Nanobody variants against an HTH iclR-type domain

The nanobody covered a largely helical surface of an HTH iclR-type domain-containing protein from Gammaproteobacteria. This surface ran from the acidic N-terminal segment, across hydrophobic helix faces edged with glutamines, to a loop carrying a phenylalanine. All structures and binding changes described here were computed, and none was measured in the lab.

Target sequence: MIEDDDTHRLQQALAALQAACPELDPSAVVVLLATREYRATGRDKGINTALLAQQLGFEHAMVYRAATELETRGYISSTPVGGASPALRLMPL

Starting nanobody (VHH, 122 residues): QVQLQESGGGLVQAGGSLRLSCAASGTIISRNTVGWYRQAPGKEREFVATIYPNGLPIYADSVKGRFTISRDNAKNTVYLQMNSLKPEDTAVYYCAVIVGLGFGLRPPNSYWGQGTQVTVSS

Predicted starting complex, target first:
């Protein structure tokens, strides 16, 4: 049996965020939650979209698009990540 | 020990429908994130759909509006209803249990089924 004590907390957080942000596409709600959870681990830098896509099990293009929506609406800021592949580092606002 | 068994694949004409099932044991699917992925010959495995414990579904752009993920908690089973099937949907479909978000608290884990073949003829 797989048990994840954080699953209950994250389920509640996801439901609360959906309710608070009805204008957001569902994928953007998930990306926003993940971005906030990553920053809450005490790291000064945000998660990049490539790593986030890997962790969530989504295509990078979906995460990139969700991040763009979130930034346009003022939920996050992003900065380009250097390298061969386009990616964004996401910071919650 | 987590075991996932996909079923419901087969041969169908373009425009047709199939329903895939993913029966799980060794885990409670309603407490986990469960997803469907597919892999066509010579291509990378790609995301199809995921359902979160609170019931929120997420779909890949290529299937949005045509596929529906759902679950039956009493049967510990996740479904993928596939409508308006196209030849490009031809692939082996896998279900996966994706544990945790992995944001510095726990690395992500996933458990996979053996896959079920879907073939869509023109």
């Amino acid at each position: 049996m797989i048990e994840d004590d954080d699953t209950h907390r994250l389920q509640q957080a996801l439901a609360a965020l959906q309710a608070a942000c009805p204008e957001l596409d569902p994928s953007a709600v998930v990306v926003l939650l993940a971005t906030r959870e990553y920053r809450a681990t005490g790291r000064d830098k945000g998660i990049n979209t490539a790593l986030l896509a890997q962790q969530l099990g989504f295509e990078h293009a979906m995460v990139y698009r969700a991040a763009t929506e979130l930034e346009t609406r003022g939920y996050i800021s992003s900065t380009p990540v250097g390298g061969a592949s386009p990616a964004l580092r996401l910071m919650p606002l | 020990q987590v075991q996932l068994q996909e079923s419901g694949g087969g041969l169908v004409q373009a425009g047709g429908s199939l329903r895939l099932s993913c029966a799980a044991s060794g885990t409670i699917i309603s407490r986990n994130t469960v997803g469907w992925y597919r892999q066509a010959p010579g291509k990378e495995r790609e995301f199809v759909a995921t359902i979160y414990p609170n019931g929120l579904p997420i779909y890949a752009d290529s299937v949005k509006g045509r596929f529906t993920i759902s679950r039956d908690n009493a049967k510990n089973t996740v479904y993928l209803q596939m409508n308006s099937l196209k030849p490009e949907d031809t692939a082996v479909y896998y279900c996966a249990v994706i544990v945790g978000l992995g944001f510095g608290l726990r690395p992500p884990n996933s458990y996979w089924g053996q896959g079920t073949q879907v073939t869509v003829s023109s």

Numbering is sequential along each chain, without an antibody scheme. In the starting model, the binder's CDR2 lay against target Leu14, Gln18, Pro26, Val30 and Phe58, while CDR3 reached target Leu10, Ala34 and Gln55. From the framework, Phe47 rested on target Phe58 and Met62, and Asp61 paired with target Arg65. Each variant carried mutations made in the current lead, initially this starting nanobody.

The first mutation was Y52M, which was predicted to hurt binding severely. In CDR2, Tyr52 had rested against target Leu14, Val30 and Phe58, whereas the methionine variant could not be placed reliably. Methionine is hydrophobic but flexible, which suggests that this patch needed the shape of a flat, rigid ring.

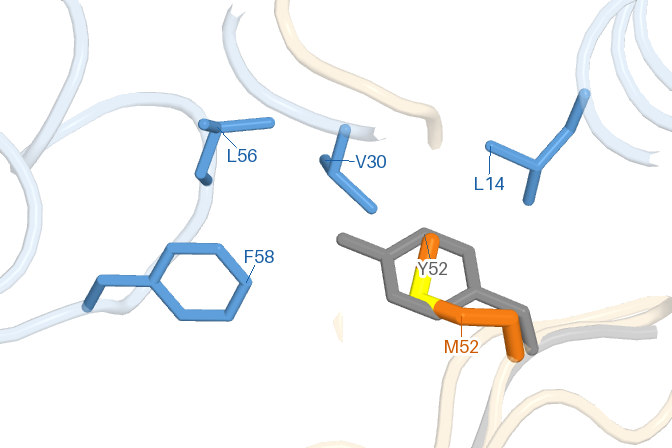
Y52M, with the old side chain in gray, the new one in orange and target Leu14, Val30, Leu56 and Phe58 in blue. Throughout, dashed lines are the polar contacts of just the one model drawn; the text counts only contacts that most of the models share.

The binder bearing Y52E, G102S and G104W fell far below the current lead in predicted binding. No dependable pose emerged. The two CDR3 glycines had made little or no contact, so a charge in place of the Tyr52 ring was a likely cause, although the mutations were not separated.

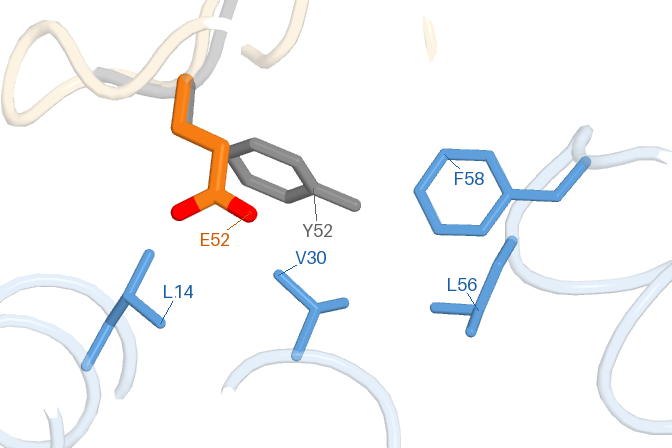
Y52E laid onto the earlier pose, with target Leu14, Val30 and Phe58.

The combination of T50V, Y52F, I58V and V99L weakened predicted binding. In CDR2, Phe52 and Val58 kept their predecessors' partners, and Val50 sat more fully against target Phe58. In CDR3, Leu99 lost the contact that valine had made with target Ile2. That loss or the missing tyrosine hydroxyl may have mattered, but the ring's packing survived.

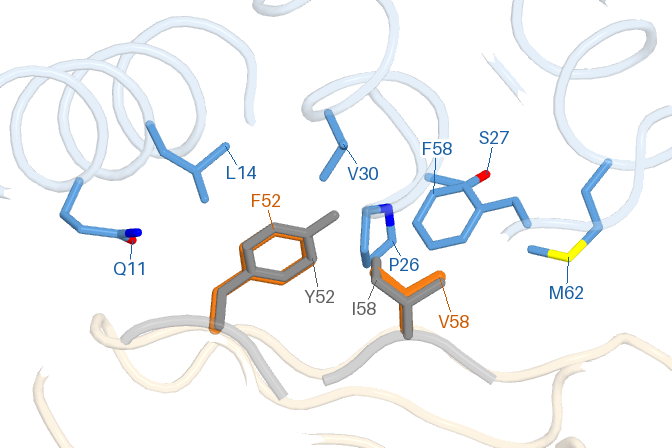
I58V and Y52F among target Leu14, Pro26, Ser27, Val30 and Phe58.

With Y52R, G102Y, F103R and Y111I in place, the target was predicted to be engaged far worse than by the current lead. The binder's position became uncertain. Tyr52 had faced a hydrophobic patch, and CDR3 Phe103 had covered target Ala34, Glu37 and Leu56. Arginines probably suited these mostly nonpolar surfaces poorly, though the other mutations may have contributed.

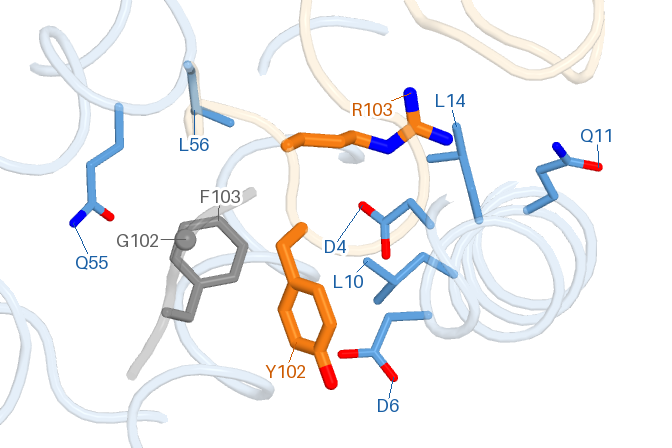
F103R and G102Y laid onto the earlier pose, with target Asp6, Leu10, Gln55 and Leu56.

Next came L105S in CDR3, which was predicted to help binding. Leu105 had only grazed target Asp6, whereas Ser105 formed a backbone hydrogen bond with it, and binder Leu101 gained contact with target Gln11. A small polar residue plausibly suited this acidic edge better than a leucine with little to pack against. This variant became the current lead.

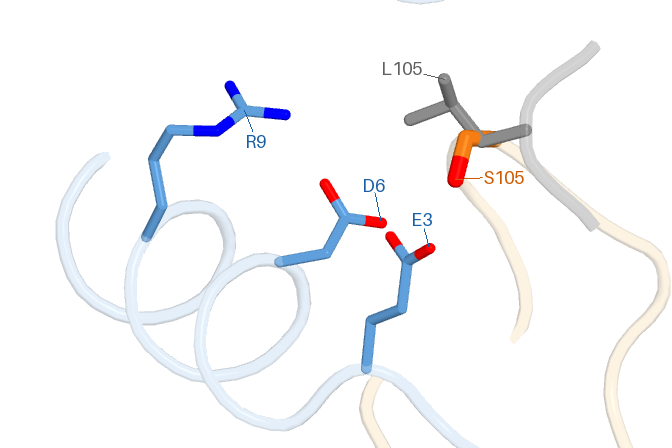
L105S beside target Glu3, Asp6 and Arg9.

The binder bearing P53G, I58P and G104E underperformed the current lead in the predictions. Gly53 gave up most of the proline's contact with target Gln11, Pro58 kept the isoleucine's partners, and Glu104 found no firm partner. The pose shifted, and despite new hydrogen bonds elsewhere, framework Tyr37 lost its bond to the backbone of target Gly57. Removing one proline and adding another may have reshaped CDR2.

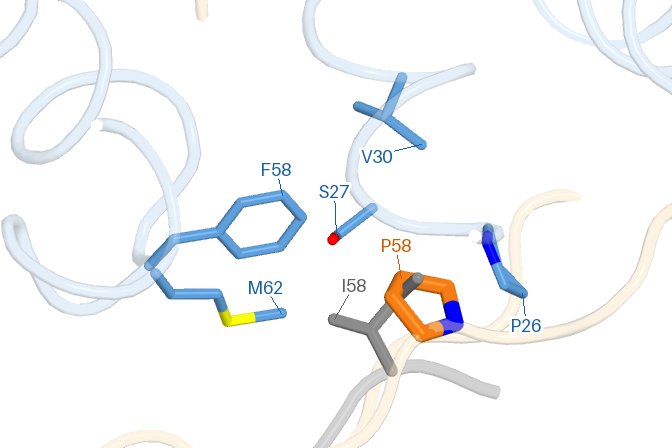
I58P with target Pro26, Ser27, Val30 and Phe58.

Together, N54S, G102S, F103L and G104D greatly reduced predicted binding. The shorter Ser54 lost the asparagine's hydrogen bond to target Gln18. Phe103 had lain against target Leu10, Leu33, Ala34 and Leu56, but Leu103 met target Glu37 and Arg43 instead. A new backbone hydrogen bond between Asp104 and target Gln55 apparently could not offset these losses.

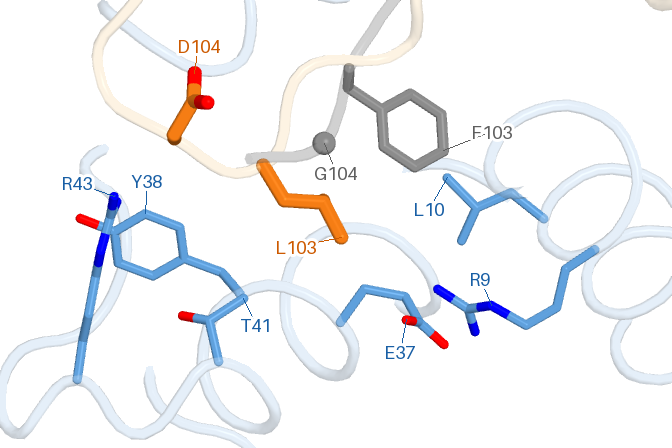
F103L and G104D near target Leu10, Glu37 and Arg43, with the old binder laid onto the new pose.

With I58V, V99S and F103P in place, predicted engagement was better than with the current lead. Val58 kept the same partners, Ser99 touched target Ile2, and Pro103 sat against target Gly57. Binder Leu101 took over target Leu33 and Ala34 from the departed phenylalanine, and Gly104 made a backbone-to-backbone hydrogen bond with target Gln55. CDR3 thus seemed to rearrange while keeping the hydrophobic patch covered, although no single mutation could be credited. All three were carried forward.

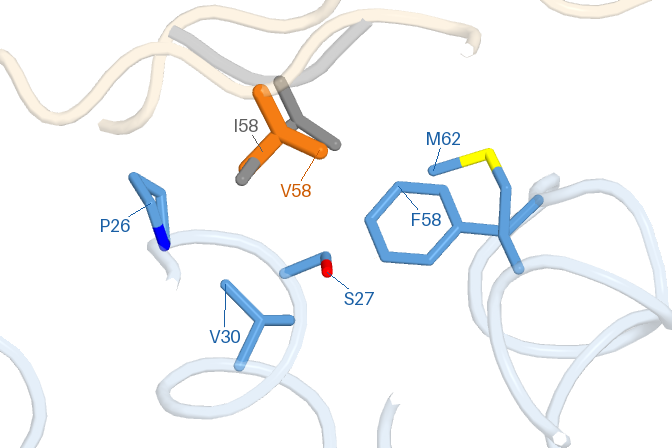
I58V with target Pro26, Ser27, Val30 and Phe58.

The next set, L56F, V58A, G100L and L101F, was predicted to hurt binding badly. The binder adopted a different pose, in which its Phe56 lost target Pro26 and its Ala58 lost target Ser27 and Phe58. In CDR3, Leu100 lay on target Leu10 and Leu33, while Phe101 moved to target Gln55. Every replacement was hydrophobic, so the problem was probably one of fit.

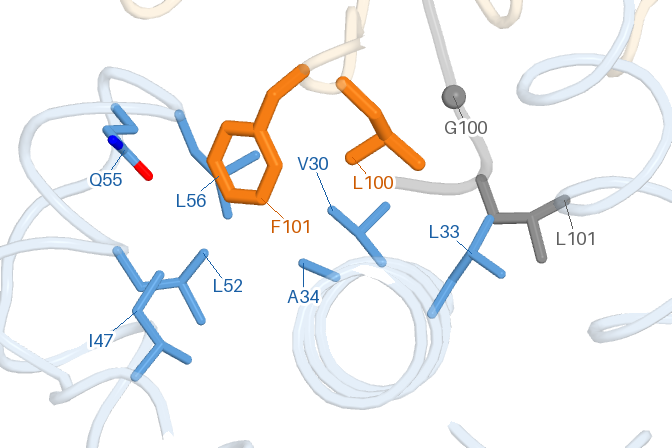
L101F and G100L near target Leu33, Ala34, Gln55 and Leu56, with the old binder laid onto the new pose.

The binder bearing G102D alone was predicted to underperform the current lead. Gly102 had brushed target Gln55 and Leu56, while Asp102 only skimmed target Leu10. Although the framework gained contacts, Leu101 lost target Ala34 and Pro103 lost target Gly57. The loop may have needed glycine's backbone freedom, or tolerated a charge poorly so near the target's leucines.

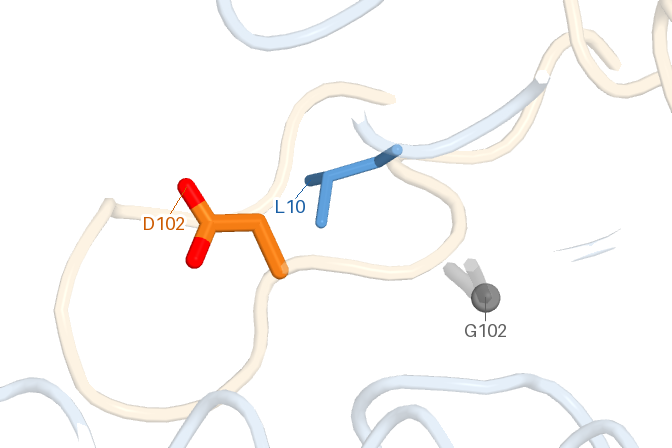
G102D and target Leu10, with the old binder laid onto the new pose.

The combined V58I, P103F, S105L and P107V change sharply lowered predicted binding. Ile58 added contact with target Val30, and position 107 stayed clear of the target. Phe103 reclaimed target Leu33 and Ala34 from Leu101, and binder positions 104 and 105 both lost their backbone hydrogen bonds to target Gln55. Undoing that CDR3 arrangement was the likeliest cause.

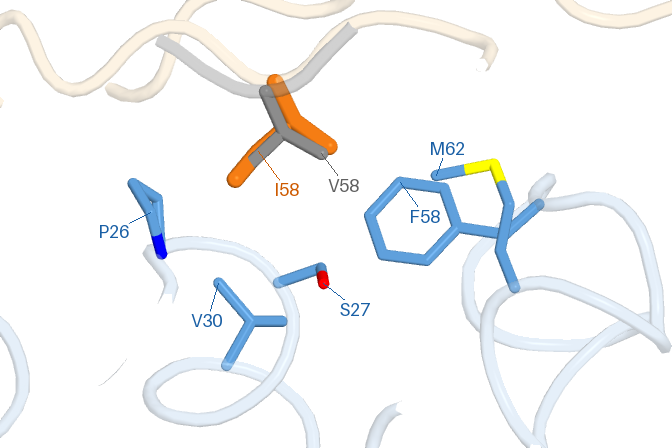
V58I with target Pro26, Ser27, Val30 and Phe58.

With R31S, P57T, I98N and P108G in place, the target was predicted to be engaged better than by the current lead. Position 31 in CDR1 and position 57 in CDR2 made only glancing contact before and after, and positions 98 and 108 in CDR3 made none that persisted. The benefit therefore seemed indirect: Gly100 gained a backbone hydrogen bond to target Gln11, Ser105 settled against target Gln55, and Tyr37 met target Gly57. All four mutations were kept in the new lead.

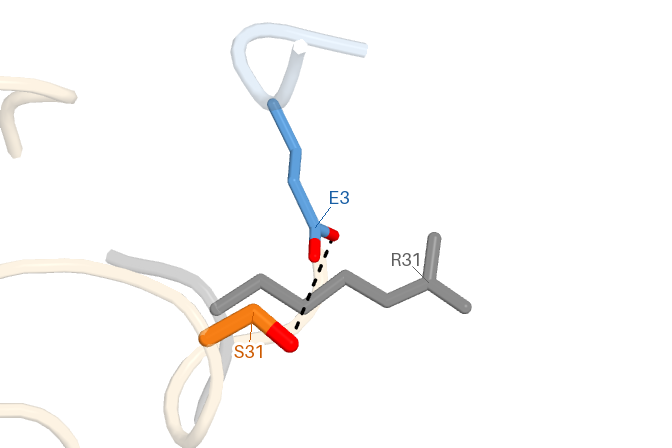
R31S beside target Glu3.

Y111I, at the end of CDR3, was tried next and was predicted to hurt binding. Neither residue had a lasting contact with the target, yet Pro103 lost target Gly57, and Ser105 and Arg106 lost hydrogen bonds to target Gln55 and Thr7, respectively. The tyrosine may have supported the loop from within the nanobody.

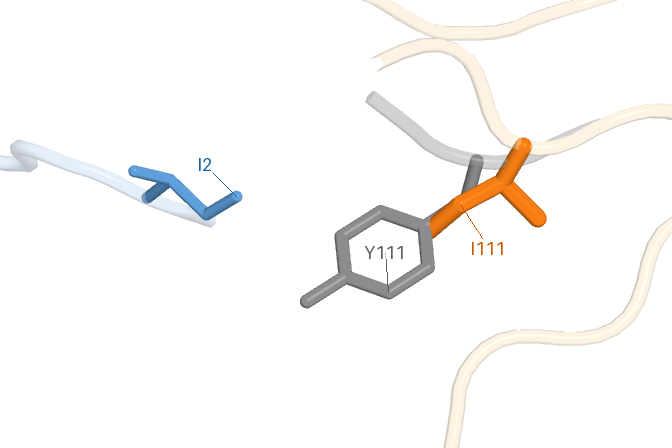
Y111I and target Ile2.

The binder bearing S99L, G100R, G102D and S105T trailed the current lead by a wide predicted margin. Arg100 lacked the glycine's backbone hydrogen bond to target Gln11, and Thr105 came away from target Gln55. The pose shifted, and binder Thr33 also lost its bond to target Gln11. Enlarging four small residues at once probably crowded a closely fitted loop.

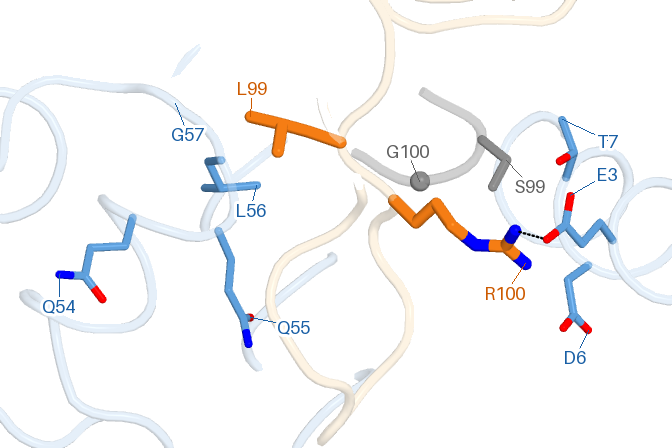
G100R and S99L with target Thr7, Gln55, Leu56 and Gly57.

The S31R, Y52S and P53L change was very damaging to predicted binding, and no trustworthy pose was found. Tyr52 had covered target Leu14 and Val30, and Pro53 had rested on target Gln11. Earlier leads had accommodated Arg31, so the CDR2 mutations, particularly the loss of the ring, were the stronger suspects.

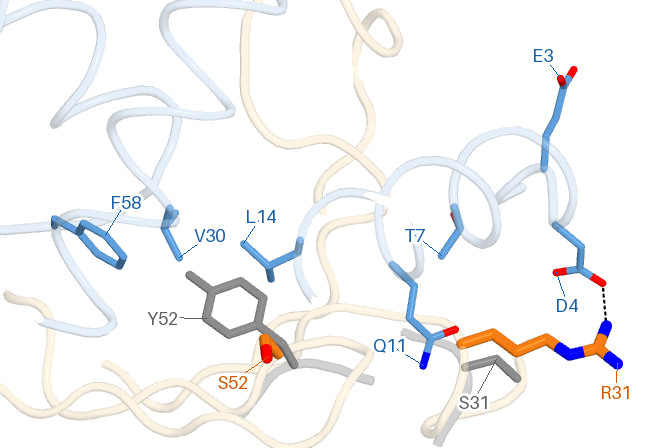
Y52S and S31R with target Glu3, Gln11, Leu14, Val30 and Phe58.

With Y52M in place, now on the current lead, predicted engagement was again far worse. The tyrosine's packing against target Leu14 and Val30 gave way to an unresolved pose. The remodelled CDR3 apparently had not relieved the need for a ring here.

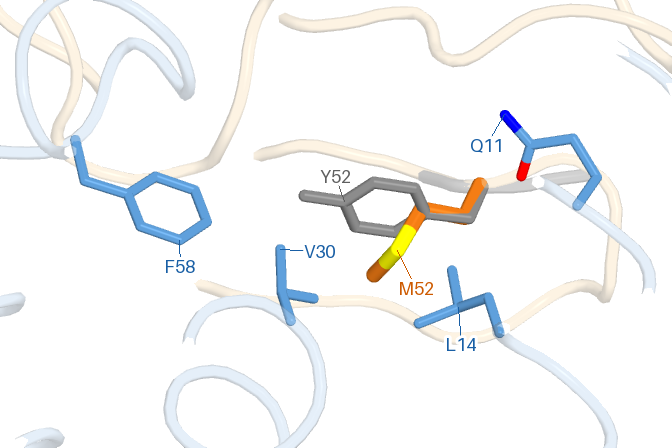
Y52M laid onto the earlier pose, with target Gln11, Leu14, Val30 and Phe58.

Then came S31L in CDR1, which was predicted to hurt binding greatly. Ser31 had lightly touched target Glu3 and Thr7, and Leu31 only brushed target Gln11. The pose shifted, with framework Tyr37 and Phe47 both leaving target Gly57. The local contacts did not explain so large a loss. Since the long arginine had been tolerated, hydrophobicity or branching seemed a likelier cause than size.

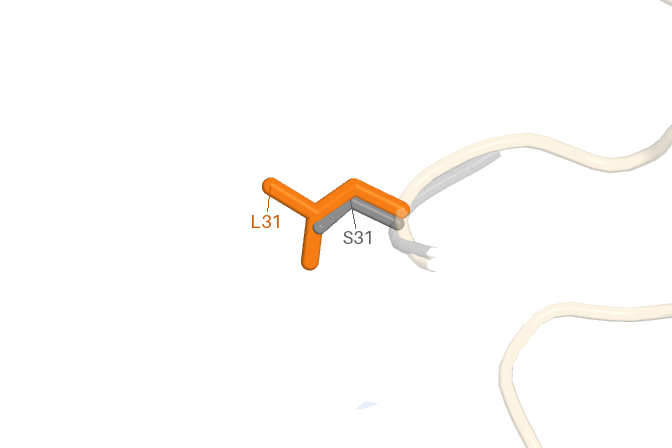
S31L, with the old binder laid onto the new pose and no target residue near enough to draw.

The best design overall carried R31S, P57T, I58V, I98N, V99S, F103P, L105S and P108G. Its interface was modelled with confidence, and it was predicted to bind far better than the starting nanobody.

Final sequence: QVQLQESGGGLVQAGGSLRLSCAASGTIISSNTVGWYRQAPGKEREFVATIYPNGLTVYADSVKGRFTISRDNAKNTVYLQMNSLKPEDTAVYYCAVNSGLGPGSRPGNSYWGQGTQVTVSS

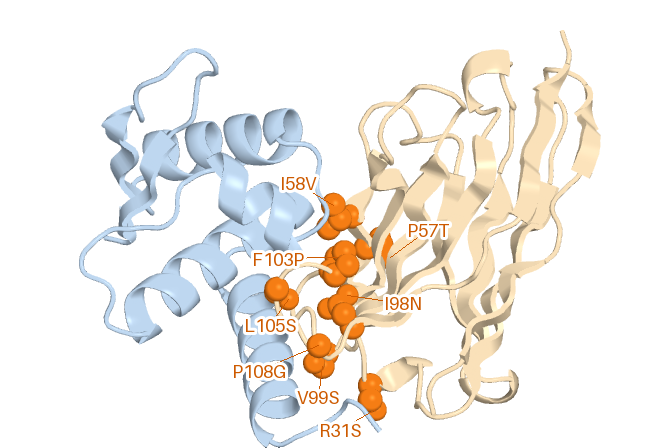
The final complex, with the target in pale blue, the binder in pale orange and the side chains that differ from the start as orange spheres.

The predictions favored an aromatic ring at binder position 52, over target Leu14 and Val30, with tyrosine in every lead. Around it, the best design placed Pro53 on target Gln11, a hydrogen-bonding Asn54 at target Gln18, and medium-sized aliphatic residues at 56 and 58 beside target Pro26. Framework Tyr37 and Phe47 covered the target's Gly57 loop, while Asp61 and Arg106 formed salt bridges with target Arg65 and Asp4.

In CDR3, the predictions favored Leu101 on target Leu10, Leu33, Ala34 and Leu56, set among glycines at 100, 102 and 104, proline at 103 and serine at 105. These compact residues appeared to let the backbone hydrogen-bond to target Gln11 and Gln55. The predictions disfavored nonaromatic residues at 52, aspartate at 102, leucine at 31 and isoleucine in place of Tyr111, as well as combinations that added bulk or charge around Leu101.